# Designing a minibinder against a Micrococcales LamG domain

A site built from β-strands poses a double chemical problem: its backbone amides and carbonyls need hydrogen-bond partners in register, while its side chains need neighbours of suitable size and polarity. On this target, a LamG domain-containing protein from Micrococcales, the site mixed hydrophobic and acidic residues. All structures here were predicted, and effects on binding were computed from them, not measured.

Target sequence: MKLGGSDYVVVPDSPSVGVSGPMTVAAWIRPSSVATQYVVKKAAQGSVDGYEVGLSSGGKVFVRLNQASSGNTFRVDSTSSYPVDGTTWMHVAGVFDGSRVRLFINGVEQGSVAGPGAVGSNALDLFLGAGESGYRPLVGGLDEVGVYSGALTAQQIADLAT

Starting binder, 86 residues: MRRRRRRRRRLSPQFNELRDRFDFALAITLANGNRLLLGIREEGDKRTAYAWEVTPDGTATLLSRSTPADDPETALKELTNYRLVR

Co-folded model of the target and the binder:
Amino acid sequence: MKLGGSDYVVVPDSPSVGVSGPMTVAAWIRPSSVATQYVVKKAAQGSVDGYEVGLSSGGKVFVRLNQASSGNTFRVDSTSSYPVDGTTWMHVAGVFDGSRVRLFINGVEQGSVAGPGAVGSNALDLFLGAGESGYRPLVGGLDEVGVYSGALTAQQIADLAT
Amino acid sequence: MRRRRRRRRRLSPQFNELRDRFDFALAITLANGNRLLLGIREEGDKRTAYAWEVTPDGTATLLSRSTPADDPETALKELTNYRLVR
């Protein structure tokens, strides 16, 4: 699905997206520009803890947990840069296993940090291709989004990335 | 160009058949194992958006449908104003 910079998907809050324990968030993306952009977010900048996968203005993919309370403490940025050629698809996944937060690109681990005790619970809707209420929208393609209640293994992430 | 045939083998035949009816589609896997299919059908210069929920056993339920719009953004925005997950 191609997103034009003001397009996004809202999935209503429910137990199906409100995961606070071990979890995985994954998507296929085809970015078209370099800017701060959100792929998947269930949180609010500076006010509500939760989970997010995004693109930085420095050209990196990131996963972050609990930004409101903890800033960048539970954040992993990629070592690889995301393309903006408008044609290259890439798979991104953030995994929290109860202890560590990890980031994968195309099934390859990019890094890890110590995670929180839990992902912040909240009553916000889940946003795809943007943050809360269209904040920092993704420009490009988005497909095969998954929210999982559990840490997928490296092999399961590799399988999703094929 | 990305090939999607391998990912289709991981999904139910009923989901794959439903997905193939749309010119553009987004598949969303939820933590409860259900999938949302957000599809766009182009008919002439109009776009209609659809939201389906599909259980792991392949039972599909239409959740919502947009009115025809001039562009996919307008169709999707009308669709996203409804709750897609129960």

Each trial made replacements in the parent, the best binder up to that point.

## The binder's first strand

Trial 1, I28->S, changed a strand residue that packed against target L128 and V145. The binder was predicted to be far looser than the parent, and no reliable complex emerged. Serine probably left this hydrophobic patch poorly covered.

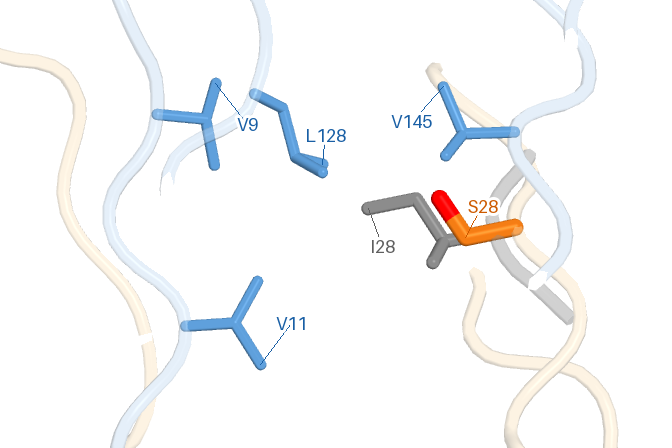
I28->S beside target L128 and V145, with the old side chain gray, the new one orange and target residues blue. Only one of the repeated predictions is pictured each time, with dashes for its possible hydrogen bonds; some don't hold up in repeat predictions, and the text doesn't count them.

Trial 2 was T29->I/V85->I. Binder T29 paired through its backbone with target V145 and V147 and touched Y148; binder V85 had no steady partner. It would seem that the pair lowered predicted affinity. Without a trustworthy pose, neither replacement could be singled out.

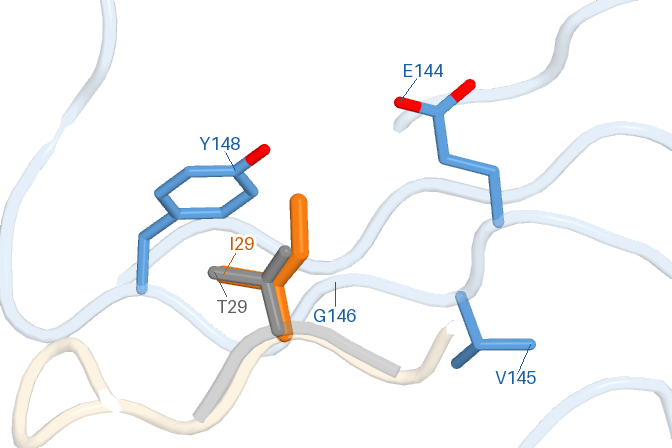
T29->I near target V145, G146 and Y148.

## The binder's ends and the strand's flanks

Trial 3 was R5->F/L84->S. Binder R5 made no steady contact, and L84 grazed target V9, V10 and P12. The pair seemed favorable to modelled binding and was carried forward. F5 found no steady partner, but S84 hydrogen-bonded to target D7, binder N81 to the backbone of target V10, and binder R3 packed on target W89. These gains may have outweighed a lost hydrogen bond between binder N32 and target S16.

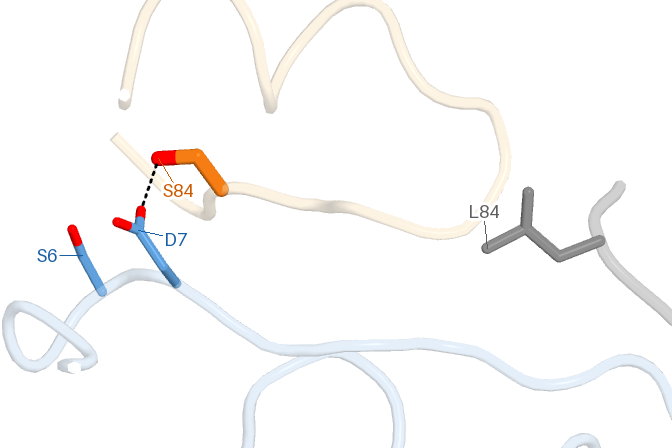
L84->S near target S6 and D7, with the old binder laid onto the new pose.

Trial 4 was F24->D/I28->V/N32->D. Binder F24 lacked a steady contact, I28 lay against target L128 and V145, and N32 against target S16. This binder was predicted to be tighter and became the parent. V28 and D32 kept those partners, while D24 packed on target M1 and hydrogen-bonded to the K2 backbone. The pose shifted, and binder A25 paired with the backbone of target M1. Longer strand pairing plausibly helped, though no replacement was tested alone.

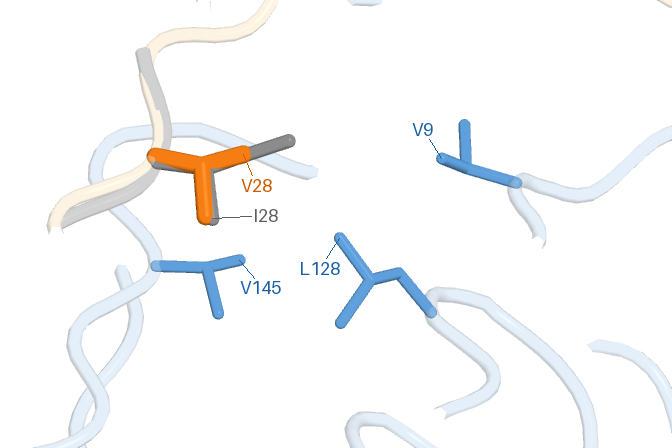
I28->V beside target V9, L128 and V145.

Trial 5, F5->Y, changed a residue of the first helix that by then packed on target W89. Predicted affinity appeared to stay about where it was, and the parent was kept. Y5 made no steady contact, suggesting that the packing had contributed little.

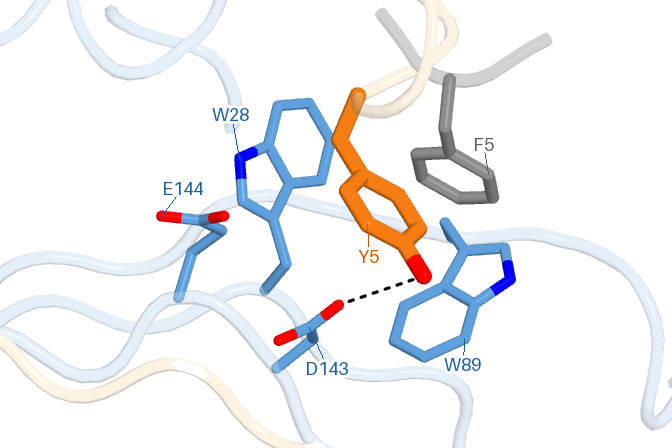
F5->Y near target W28 and W89.

## Along the paired strand and its neighbours

Trial 6, A25->G, altered the residue paired with the backbone of target M1. It seemed unfavorable to computed binding. G25 only brushed target M1 and D143, and binder D24 lost its hold on target M1 and K2. Glycine retains the backbone groups needed for pairing, so its flexibility probably let the strand's end fray.

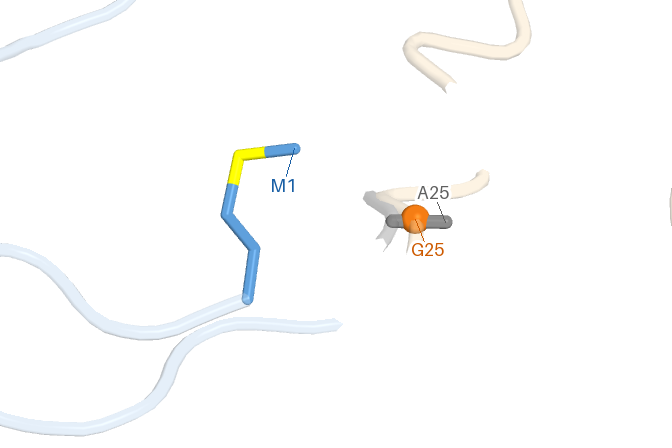
A25->G beside target M1.

Trial 7 was R19->H/A25->Q/D32->E. Binder R19 formed a salt bridge with target D143, A25 paired with target M1, and D32 touched target S16. The model suggested a looser binder than the parent. Q25 and E32 preserved their contacts, whereas H19 had no steady one. Histidine is shorter and mostly neutral, making the lost salt bridge a likely, though unisolated, cause.

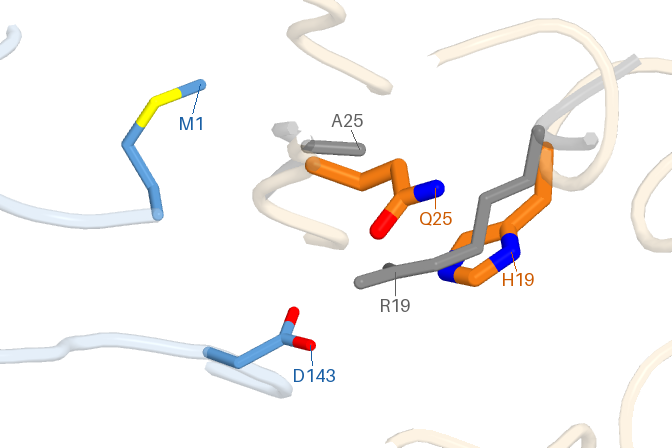
A25->Q/R19->H near target M1 and D143.

Trial 8 was A27->L/K77->R/Y82->N. Binder A27 hydrogen-bonded through its backbone to target D143, E144 and V145; K77 contacted target S6 and D7; Y82 packed on target V11 and P12. Together they seemed to leave predicted affinity about level, so the parent stayed. L27 kept the backbone bonds and added packing on target E144, R77 kept only a hydrogen bond to target S6, and N82 lost contact. Gains and losses may have cancelled.

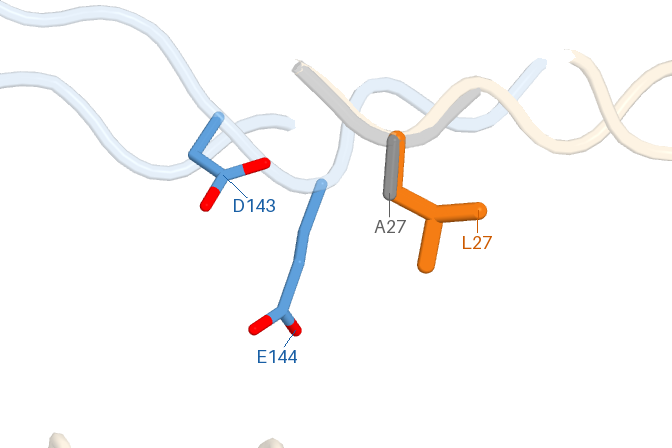
A27->L beside target D143 and E144.

Trial 9 was F5->W/L26->V. Binder F5 touched target W89, and L26 packed on target M1, L142 and D143. The pair appeared inconsequential for modelled binding and was not retained. W5 touched target W28 instead, and V26 reached the same partners as leucine, so a smaller hydrophobic side chain apparently sufficed there.

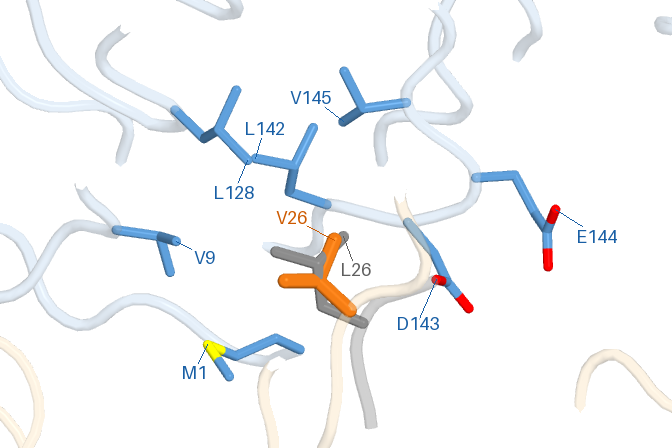
L26->V among target M1, L142 and D143.

Trial 10, V28->K, changed the residue facing target L128 and V145. The binder was predicted to be far looser than the parent, with no dependable pose. Burying a long, charged side chain was probably costly. Together with the serine result, this pointed to a need for a nonpolar residue here.

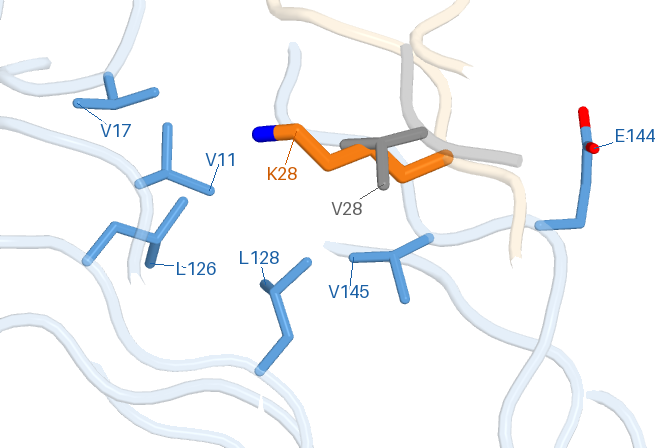
V28->K near target L128 and V145.

## The first helix and the loop after the strand

Trial 11 was F5->L/R10->L. Binder F5 rested on target W89, while R10 grazed target D159, L160 and T162. Computed affinity seemed essentially unchanged, and the parent stood. Neither leucine made steady contact, but binder R6 formed salt bridges with target D143 and E144, perhaps compensating.

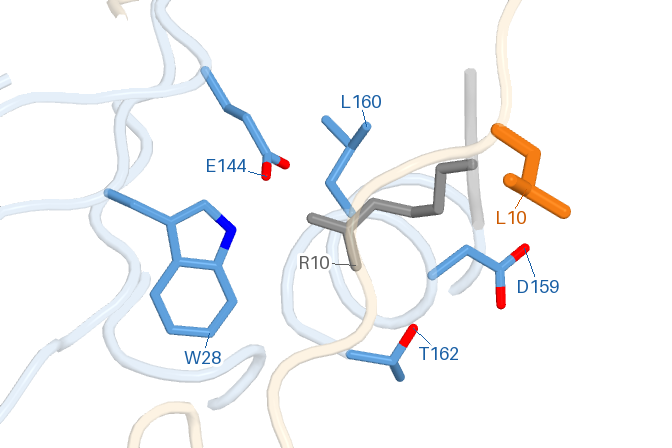
R10->L near target D159, L160 and T162.

Trial 12 was R7->K/A31->D/R86->E. Binder R7 formed a salt bridge with target E144. A31 paired with the backbones of target S16 and V147 and packed on S16, Y148 and S149, while binder R86 had no steady partner. The combination seemed unfavorable to predicted binding. D31 added hydrogen bonds to target S149, but K7 lost contact despite keeping its charge. The missing bridge, or added negative charge facing an acidic target, may have outweighed the gain.

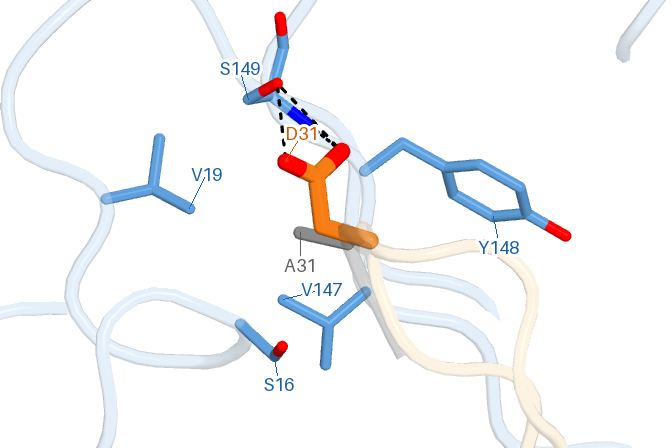
A31->D beside target S16, Y148 and S149.

Trial 13 was R7->E/L26->I/D32->V. Binder R7 bridged to target E144, L26 packed on target M1, L142 and D143, and D32 touched target S16. The binder was again predicted to be looser than the parent. The pose shifted: E7 had no steady contact, I26 retained only target M1, and V32 barely reached target S16. Charge repulsion and poorer packing were both plausible. Since valine had been tolerated at 26, β-branching alone was an unlikely explanation.

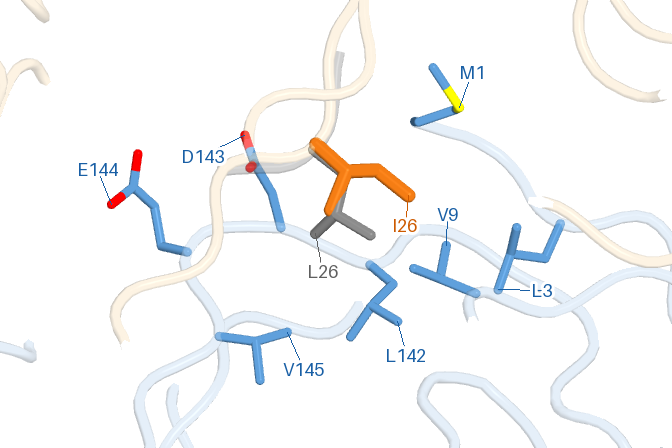
L26->I near target M1, L142 and D143.

## The second strand and third helix

Trial 14, L38->F, changed a second-strand residue that packed on target V9. It appeared to raise predicted affinity and was carried forward. F38 covered both target V9 and V11, and the larger ring probably filled this hydrophobic surface better. Binder L26 also reached target V9 and binder T80 packed on target Y8, although binder V28 lost touch with target L128.

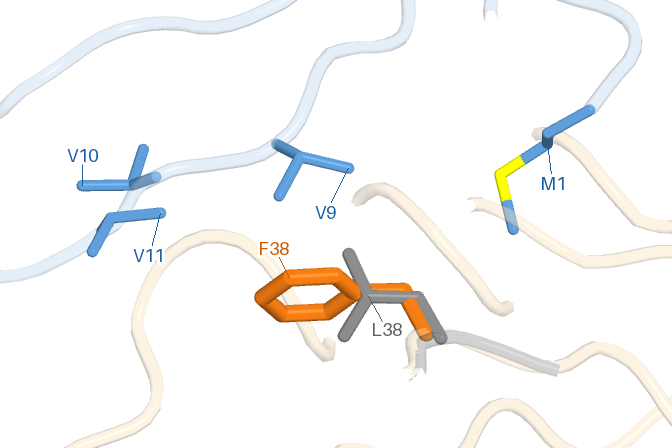
L38->F beside target V9 and V11.

Trial 15 was R8->S/K77->R. Binder R8 had no steady partner, and K77 packed on target S6 and D7. The pair seemed neutral for modelled binding and was not kept. Binder S8 also lacked a partner, while R77 retained the packing and added a hydrogen bond to target S6, evidently worth little.

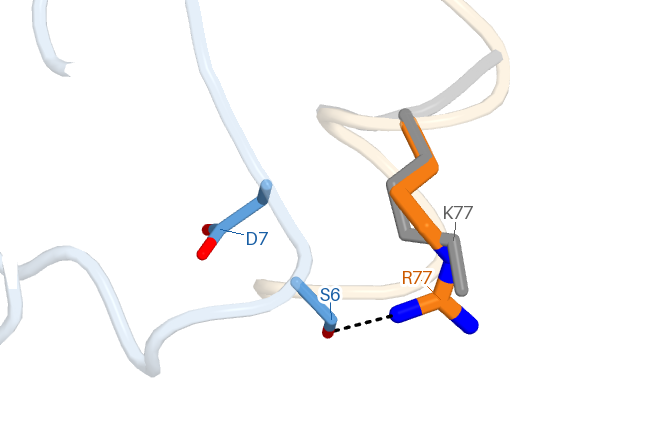
K77->R beside target S6 and D7.

## The resulting interface

The best design came from trial 14 and carried R5->F/F24->D/I28->V/N32->D/L38->F/L84->S. It was predicted to bind far better than the start, with a confidently modelled interface.

Final binder: MRRRFRRRRRLSPQFNELRDRFDDALAVTLADGNRLLFGIREEGDKRTAYAWEVTPDGTATLLSRSTPADDPETALKELTNYRSVR

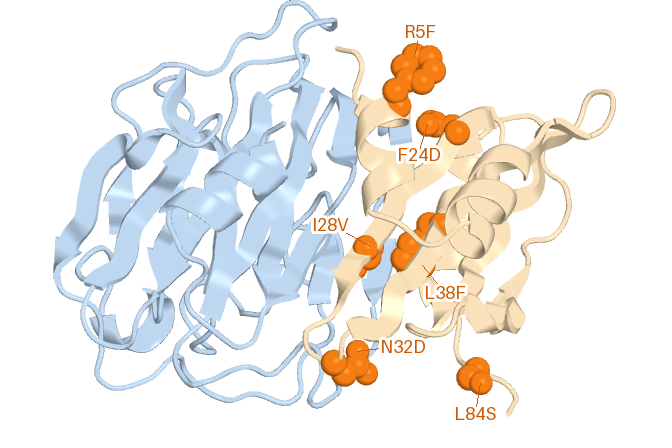
The whole final complex, with the target pale blue, the binder pale orange and side chains that differ from the start as orange spheres.

The predictions favored a binder strand whose backbone pairs with target M1 at position 25 and with target E144, V145 and V147 through positions 27, 29 and 31. They favored hydrophobic side chains beside that pairing: leucine or valine at binder 26, valine or isoleucine at 28 against target V145, and phenylalanine at 38 over target V9 and V11. Aspartate at 24 and 32 suited the strand's ends, and arginine at 19 and 7 appeared useful near target D143 and E144, though all this evidence came from combined replacements and R7 had no steady contact in the final model. Binder positions 5 and 77 tolerated the alternatives tried. The clearest choices to avoid were a small polar or charged residue at 28 and glycine at 25.